# Point mutations in an 88-residue minibinder against Sea11

The target is Sea11, a bacterial protein.

Target sequence: MIQRTGLGPLDPEWEADRLELSGTIYVARSLSTVPEIAENRMILHKIGVTSQQVGRRIADARNDATFLMAPVEIVATYELKNLSRSKVENLLHRFFEVARPAELSVMDRLGKKIHPREWFYVLPEHVGQAAKLIEERSLHEFRYDPLKQQIVRK

Starting binder sequence: QDDTIEIEKDGDKLTRLKITLGNITAEQAKRIDSYPEPFARNNVARIKSLAGLSGNPTVEFTLEIVDEDGNKTETKTFTVEIKSSSSQ

The predicted pose of the binder on its target:
């Protein structure tokens, strides 16, 4: 087998390695016209982690209950380095669980009532702060205050 | 530091929730004032779950605002009514 040194982005092997080792935290804001969502648009955000390009991940948001069956706007992204995507997503969702809406549901394309669990009353900058604390391996020293909307040391 | 939550109830029905938040910035207070129902609703849901209560209480916020040096500058008090959504 000929050694492949300095391979470019078109090499399938290079792309597979890159996708496995990288990921993006994205913060999405709903463009839904549902009154309860629209009125609170500036404080209600989805926290997601994807290995896809973010544009592709959100392309069909109007048909996806995890995006509240409506288009979304990406308001922040943060790149992951050397961290498990699922572990980071779980850490973020657990950290912000106290800010999850008590009542949030949508009807999916099959008419089933779905309660998406990836939407939180958080600001984009707080997601970024938490992501940095995960990278620094110090998130466990902090908690989120959902009323004051701030990250505080335990 | 002197954040407090006081409840009023009639039997198992929560009738009033009084939330005092101290040492908050004007920016934090403005967010609560601009979006009071989500903050009120989420707190009511938590208290009802933890205490095994029912009801749709009123929620009174008292916000004690400080400047960058930690000096009290303003206190705001307002009330939010939580409408039932159990049938939705």
């Amino acid at each position: 087998m000929i050694q492949r040194t300095g391979l470019g982005p078109l090499d399938p092997e290079w792309e597979a390695d890159r996708l496995e080792l990288s990921g993006t935290i994205y913060v999405a804001r709903s463009l839904s016209t549902v009154p309860e969502i629209a009125e609170n648009r500036m404080i209600l955000h989805k926290i997601g982690v994807t290995s896809q390009q973010v544009g592709r991940r959100i392309a069909d948001a109007r048909n996806d209950a995890t995006f509240l069956m409506a288009p979304v706007e990406i308001v922040a992204t943060y790149e992951l380095k050397n961290l498990s995507r699922s572990k980071v997503e779980n850490l973020l969702h657990r950290f912000f669980e106290v800010a999850r809406p008590a009542e949030l549901s949508v009807m999916d394309r099959l008419g089933k009532k779905i309660h998406p669990r990836e939407w939180f009353y958080v600001l984009p900058e707080h997601v970024g702060q938490a992501a940095k604390l995960i990278e620094e391996r110090s998130l466990h020293e902090f908690r989120y205050d959902p009323l004051k909307q701030q990250i505080v040391r335990k | 530091q002197d954040d407090t939550i006081e409840i009023e109830k009639d039997g198992d029905k929560l009738t009033r929730l009084k939330i005092t938040l101290g040492n908050i910035t004007a920016e934090q207070a403005k967010r609560i004032d601009s979006y009071p129902e989500p903050f009120a609703r989420n707190n009511v849901a938590r208290i009802k779950s933890l205490a095994g209560l029912s009801g749709n209480p009123t929620v009174e916020f008292t916000l004690e605002i400080v400047d960058e040096d930690g000096n009290k500058t303003e206190t705001k008090t307002f009330t939010v009514e939580i409408k039932s959504s159990s049938s939705q």

Nothing here has been tested at the bench: the structures, and every effect on binding, are a model's predictions.

## 1. Gly22→Ala/Ile32→Val

The first mutant carries two mutations. Gly22, in the binder's second strand, makes a backbone hydrogen bond to the target's Lys148. Ile32, in the first helix, only grazes the target's Leu147. The double mutant is predicted to be deleterious, by a plain margin, so the starting design remains the running best. Ala22 keeps the backbone hydrogen bond, whereas Val32 has no steady contact with the target, and Pro38 of the binder loses its packing on Ile43. Valine's shorter side chain may contribute, but the two mutations are not separated.

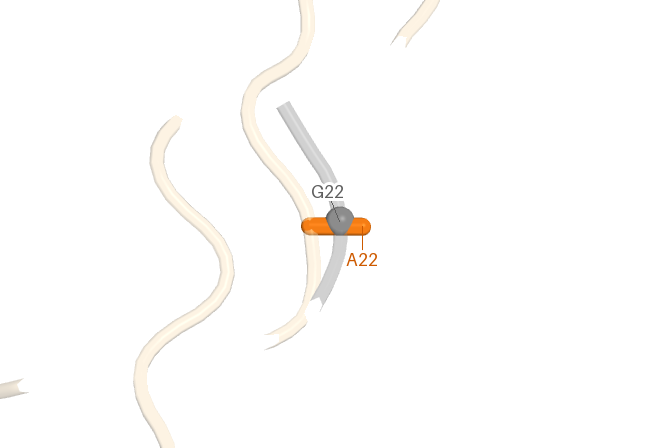
Close-up of Gly22→Ala, with the old side chain in gray and the new one in orange; target residues are shown in blue in these close-ups, but none is close enough to be drawn here. In every panel, a dashed line is a polar contact in that particular model; the text goes by what most predictions agree on, which may be fewer bonds.

## 2. Arg31→Trp

Arg31 lies in the binder's first helix. It packs against the target's Leu123 and Gln149 and also hydrogen-bonds to Gln149. Replacing it with tryptophan exchanges a long, charged side chain for a large aromatic one. The mutant ranks far lower than the running best, which is unchanged. Trp31 packs on Met42, Ile43 and Leu123 of the target, but the contacts with Gln149 are gone, and the binder's Gln28 no longer packs on Lys148. The added hydrophobic contact probably does not make up for the lost polar one.

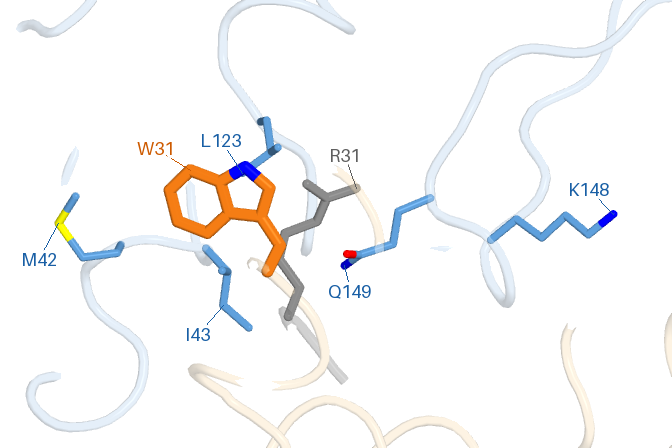
Close-up of Arg31→Trp with the target's Met42, Ile43, Leu123, Lys148 and Gln149.

## 3. Asn42→Gly

Asn42 sits in the binder's second helix. Its side chain hydrogen-bonds to the target's backbone at Arg100 and Ala102, and it packs on Pro101 and Tyr121. Glycine removes that side chain altogether. The calculation strongly disfavors the mutant, and the starting design is retained. The model does not settle on a reliable pose, so no new contacts can be read. The likely reason is simple: glycine has no side chain with which to make the hydrogen bonds.

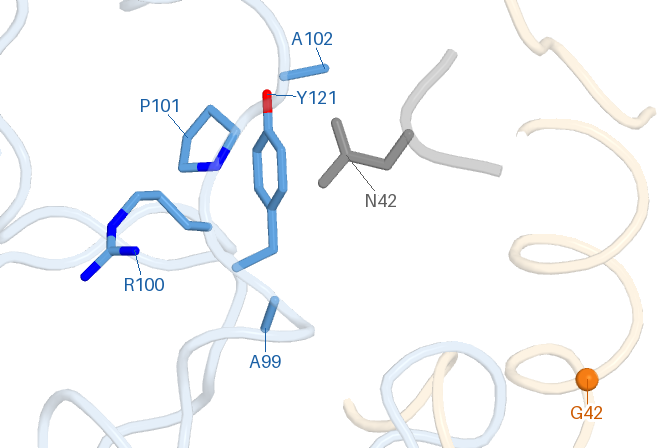
Close-up of Asn42→Gly, laid onto the earlier design's pose, with the target's Ala99, Arg100, Pro101, Ala102 and Tyr121.

## 4. Tyr35→Asp/Asn42→Val

This mutant changes Asn42 again, now to valine, together with Tyr35→Asp. Tyr35 is in a loop of the binder and packs on the target's Glu39, Asn40 and Ile43; Asn42 has the backbone hydrogen bonds and packing described above. The pair is predicted to be neutral, and the running best stays in place. The binder shifts on the target. Asp35 makes no steady contact, while Val42 packs on Ile43 and Gln149. Elsewhere in the binder, Phe39 gains contacts with Lys148 and Gln149, and Arg31 loses its hydrogen bond to Gln149. Contacts gained in the new pose may offset those lost, but the share of each mutation is unknown.

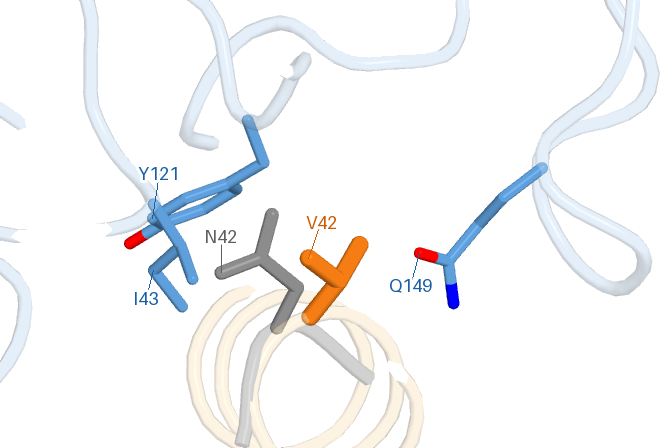
Close-up of Asn42→Val, with the old binder laid onto the new pose and the target's Ile43, Tyr121 and Gln149.

## 5. Asn42→His/Gln88→Leu

Here Asn42 becomes histidine, and Gln88, at the binder's C-terminal end, becomes leucine. Gln88 has no steady contact with the target, so only Asn42 starts with an interface role. The double mutant comes out far behind in the prediction and is not carried forward. The pose shifts again: His42 packs on Tyr121 but makes none of asparagine's hydrogen bonds to the target's backbone, and Leu88 still touches nothing steadily. Arg31 also loses its contacts with Gln149. Histidine's bulkier ring may not fit where asparagine did, though the pairing leaves some doubt.

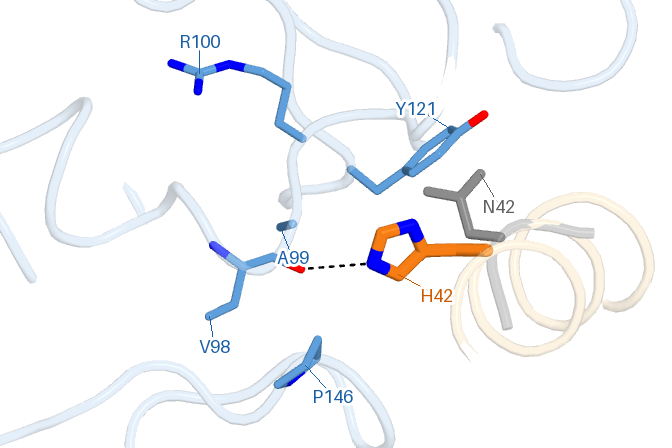
Close-up of Asn42→His, with the old binder laid onto the new pose and the target's Val98, Ala99, Arg100, Tyr121 and Pro146.

## 6. Leu21→Pro

Leu21, in the binder's second strand, packs on the target's Leu147, one hydrophobic side chain against another. The mutation to proline is predicted to weaken binding greatly, and the starting design is still the running best. The model offers no dependable pose, so the fate of the Leu147 contact cannot be judged. Proline lacks a backbone N–H and usually fits poorly within a strand, which probably disturbs this edge of the binder.

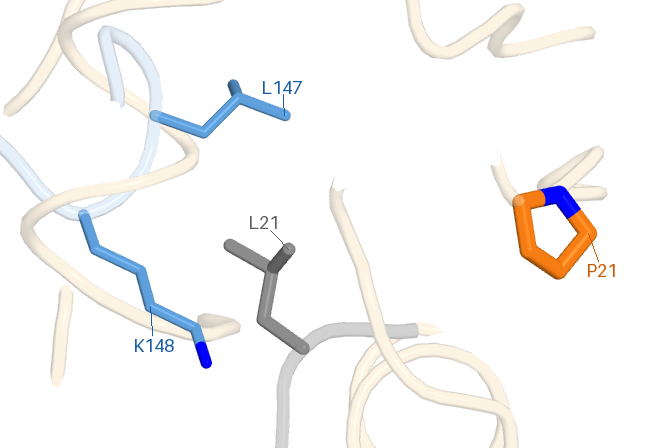
Close-up of Leu21→Pro, laid onto the earlier design's pose, with the target's Leu147 and Lys148.

## 7. Phe39→Tyr

Phe39 is in the binder's second helix and packs on the target's Ile43, Leu147 and Gln149. Tyrosine keeps the aromatic ring and adds a hydroxyl group. Small as the change looks, the mutant is predicted to be strongly deleterious, and it is set aside. Its pose is too uncertain to show what Tyr39 touches. One plausible reason is that the polar hydroxyl is poorly accommodated beside hydrophobic residues such as Ile43 and Leu147.

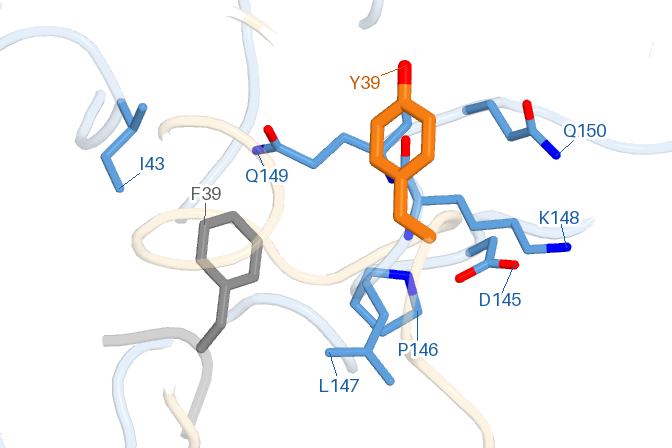
Close-up of Phe39→Tyr, laid onto the earlier design's pose, with the target's Ile43, Asp145, Pro146, Leu147, Lys148, Gln149 and Gln150.

## 8. Asp33→Glu

Asp33 is in the binder's first helix, without steady contact to the target. Glutamate has the same negative charge on a slightly longer side chain. The mutant comes out plainly ahead in the prediction and becomes the running best. Glu33 makes no steady contact either; the one recorded difference is that the nearby Arg31 now also packs on the target's Ile43. That contact may help, but it is thin evidence for the size of the gain.

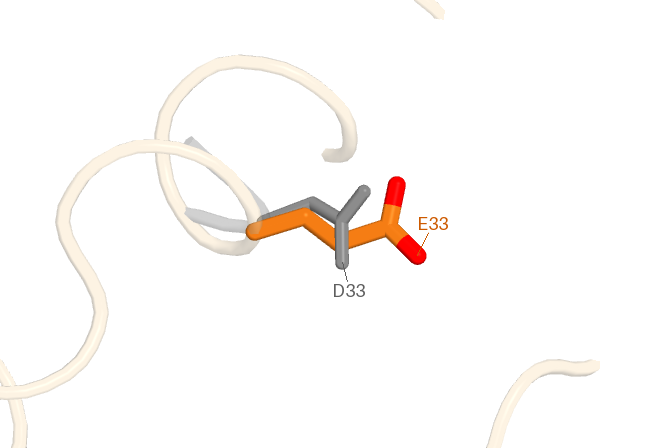
Close-up of Asp33→Glu; no target residue is close enough to be drawn.

## 9. Lys48→Arg

Lys48 belongs to the binder's second helix and has no steady contact with the target. Arginine preserves its positive charge. Added to the design with Glu33, the mutation is predicted to be neutral, and the running best does not change. Arg48 also makes no steady contact, and no other contact is altered. A like-for-like charge away from the interface would be expected to matter little.

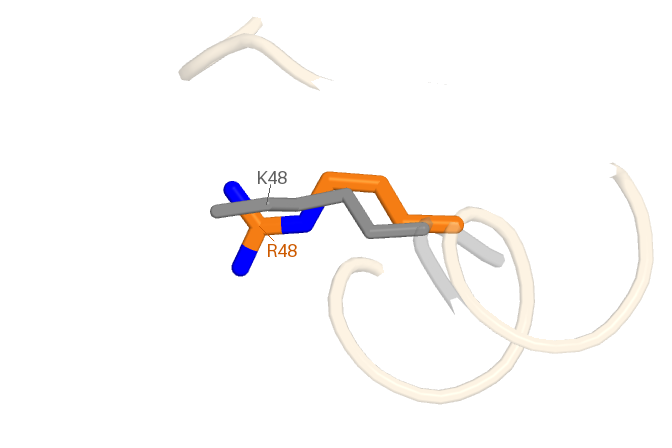
Close-up of Lys48→Arg; no target residue is close enough to be drawn.

## 10. Pro38→Leu

Pro38, at the second helix of the binder, packs on the target's Asn40, Ile43 and Tyr121. Leucine is also hydrophobic, but larger and more flexible. The mutant ranks plainly lower, leaving the Glu33 design as the running best. The pose shifts; Leu38 packs on Ile43 and Leu123, while Arg31 loses its packing on those same two residues and its hydrogen bond to Gln149. The larger side chain may displace the arginine from its place.

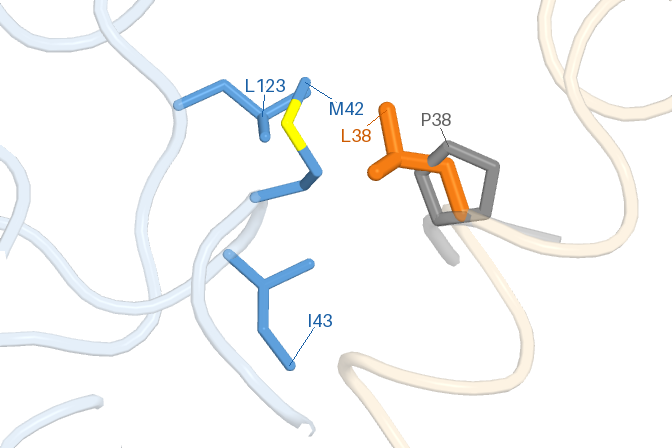
Close-up of Pro38→Leu, with the old binder laid onto the new pose and the target's Met42, Ile43 and Leu123.

## 11. Gln28→Lys

Gln28, in the binder's first helix, hydrogen-bonds through its side chain to the target's backbone at Lys148. It also packs on Lys148 and hydrogen-bonds to Gln150. Lysine is of similar length but carries a positive charge. The calculation disfavors this mutant by a large margin, and the running best stands. No trustworthy pose emerges. Repulsion between the new lysine and the target's own Lys148 is a likely cause.

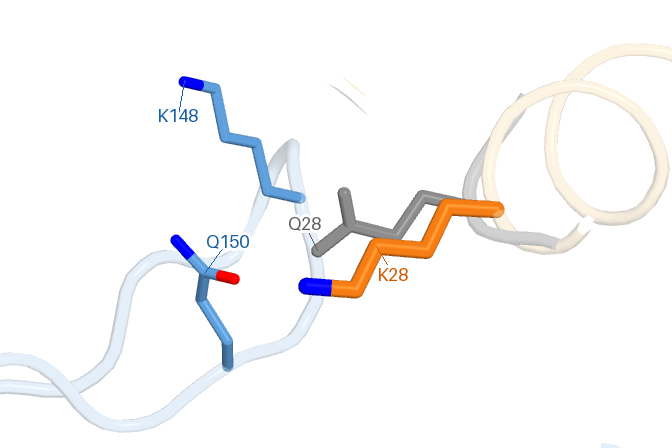
Close-up of Gln28→Lys, laid onto the earlier design's pose, with the target's Lys148 and Gln150.

## 12. Ile32→Leu/Gln88→Arg

Two positions seen before change together: Ile32, which grazes the target's Leu147, becomes leucine, and Gln88, which has no steady contact, becomes arginine. The double mutant is favored by the calculation, by a plain margin, and both mutations join Glu33 in the new running best. Leu32 still just grazes Leu147, and Arg88 touches nothing steadily. Leu21 gains packing on Lys148, but Ile24, Pro38 and Asn43 of the binder each lose a contact. The contacts do not explain the gain, nor do they show which mutation matters.

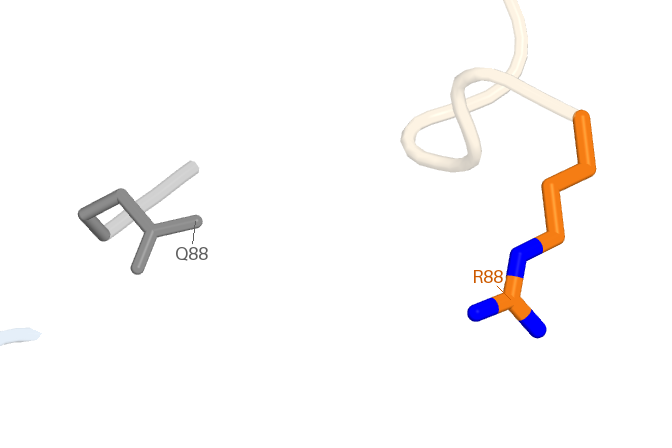
Close-up of Gln88→Arg, with the old binder laid onto the new pose; no target residue is close enough to be drawn.

## 13. Pro38→Tyr

In the running best, Pro38 packs on the target's Ile43 and Tyr121. Tyrosine puts a large aromatic side chain there. This mutant is predicted to weaken binding severely and is dropped. Tyr38 keeps both contacts, yet Asn42 loses its hydrogen bond to the backbone of Arg100 and its packing on Pro101. As with leucine, the likely problem is bulk, which seems to disturb neighboring contacts.

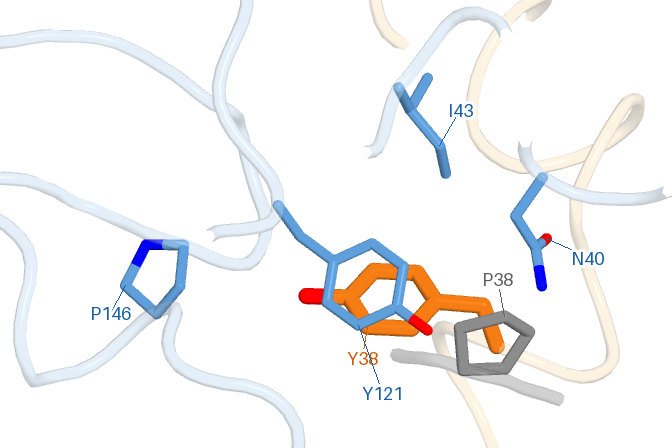
Close-up of Pro38→Tyr with the target's Asn40, Ile43, Tyr121 and Pro146.

## 14. Tyr35→Gln

Tyr35, in its loop, now packs on the target's Asn40 and Ile43. Glutamine removes the aromatic ring and leaves a polar, uncharged side chain. The mutant ranks far below the running best, which is kept. Its pose cannot be relied on, so the new contacts are unknown. Loss of the ring's broad packing surface probably contributes. Aspartate at this position came out neutral, but alongside Asn42→Val and in a shifted pose.

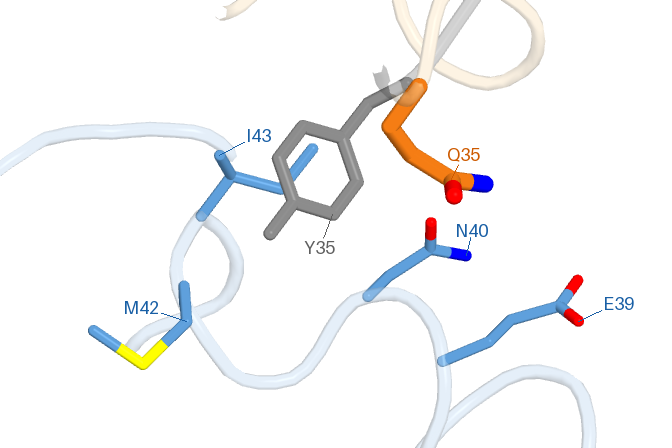
Close-up of Tyr35→Gln, laid onto the earlier design's pose, with the target's Glu39, Asn40, Met42 and Ile43.

## 15. Phe39→Ile

Phe39 packs on the target's Ile43 and Gln149 in the running best. Isoleucine is smaller and not aromatic, but remains fully hydrophobic. The mutation is predicted to be beneficial, again plainly, and is carried forward. Ile39 packs on Ile43, Tyr121 and Leu147, giving up Gln149. Tyr35 gains packing on Glu39 and Met42, while Gln28 loses its packing on Lys148. A compact hydrophobic side chain appears to suit this largely hydrophobic patch.

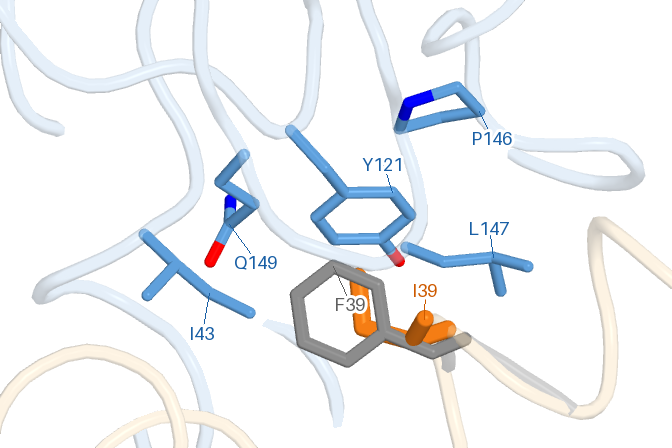
Close-up of Phe39→Ile with the target's Ile43, Tyr121, Pro146, Leu147 and Gln149.

## 16. Arg31→Ser

Arg31 now packs on the target's Ile43, Leu123 and Gln149 and hydrogen-bonds to Gln149. Serine is polar but much shorter. The mutant falls far behind in the prediction, and the running best is unchanged. Ser31 retains the hydrogen bond to Gln149 but loses all the packing; Tyr35 and Ile39 each lose a contact as well. Serine is probably too small to fill arginine's place.

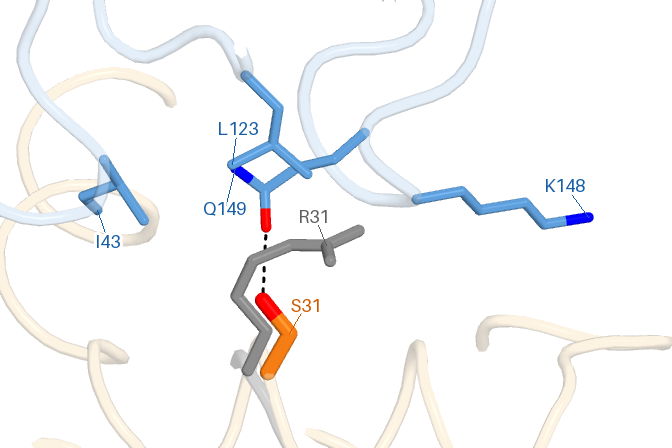
Close-up of Arg31→Ser with the target's Ile43, Leu123, Lys148 and Gln149.

## The overall best design

The best design combines Asp33→Glu, Ile32→Leu, Gln88→Arg and Phe39→Ile. It is predicted to be far better than the starting design, with a confidently modelled interface.

Final binder sequence: QDDTIEIEKDGDKLTRLKITLGNITAEQAKRLESYPEPIARNNVARIKSLAGLSGNPTVEFTLEIVDEDGNKTETKTFTVEIKSSSSR

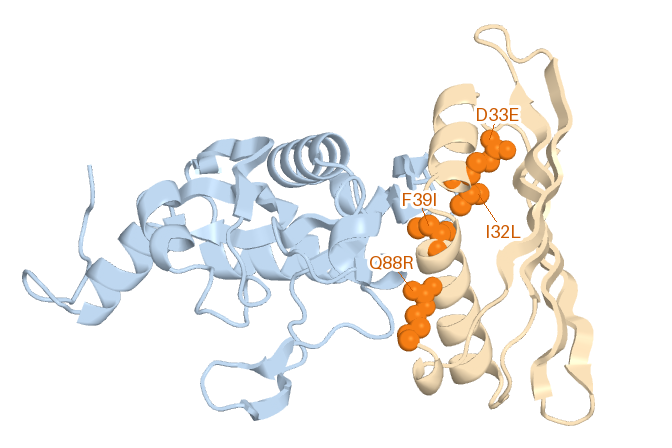
The whole final complex, with the target in pale blue, the binder in pale orange and the side chains that differ from the start as orange spheres.

## What Sea11 wants from a binder

The predictions favor a binder that pairs compact hydrophobic packing with a few well-placed polar side chains. Position 39 faces the target's Ile43, Tyr121 and Leu147 and favors isoleucine over phenylalanine, with tyrosine strongly disfavored. Position 38 favors proline; the larger leucine and tyrosine both rank lower. At position 21, leucine packs on Leu147 and Lys148, and proline is to be avoided.

Position 31 needs reach and polarity together: tryptophan packs without the hydrogen bond to Gln149, serine keeps the bond without the packing, and both fall far behind arginine. Position 28 favors glutamine, whose neutral side chain hydrogen-bonds beside Lys148; a positive charge there is best avoided. Position 42 favors asparagine, which reaches the target's backbone at Arg100 and Ala102. Glycine fails there in the prediction, and histidine does so in a paired mutant; valine is neutral only alongside a change at position 35. That position favors tyrosine over glutamine, with the aspartate result clouded by the same pairing.

Away from direct contact, glutamate at position 33 is favored for reasons the contacts barely show. Leucine at 32 and arginine at 88 are favored only as a pair.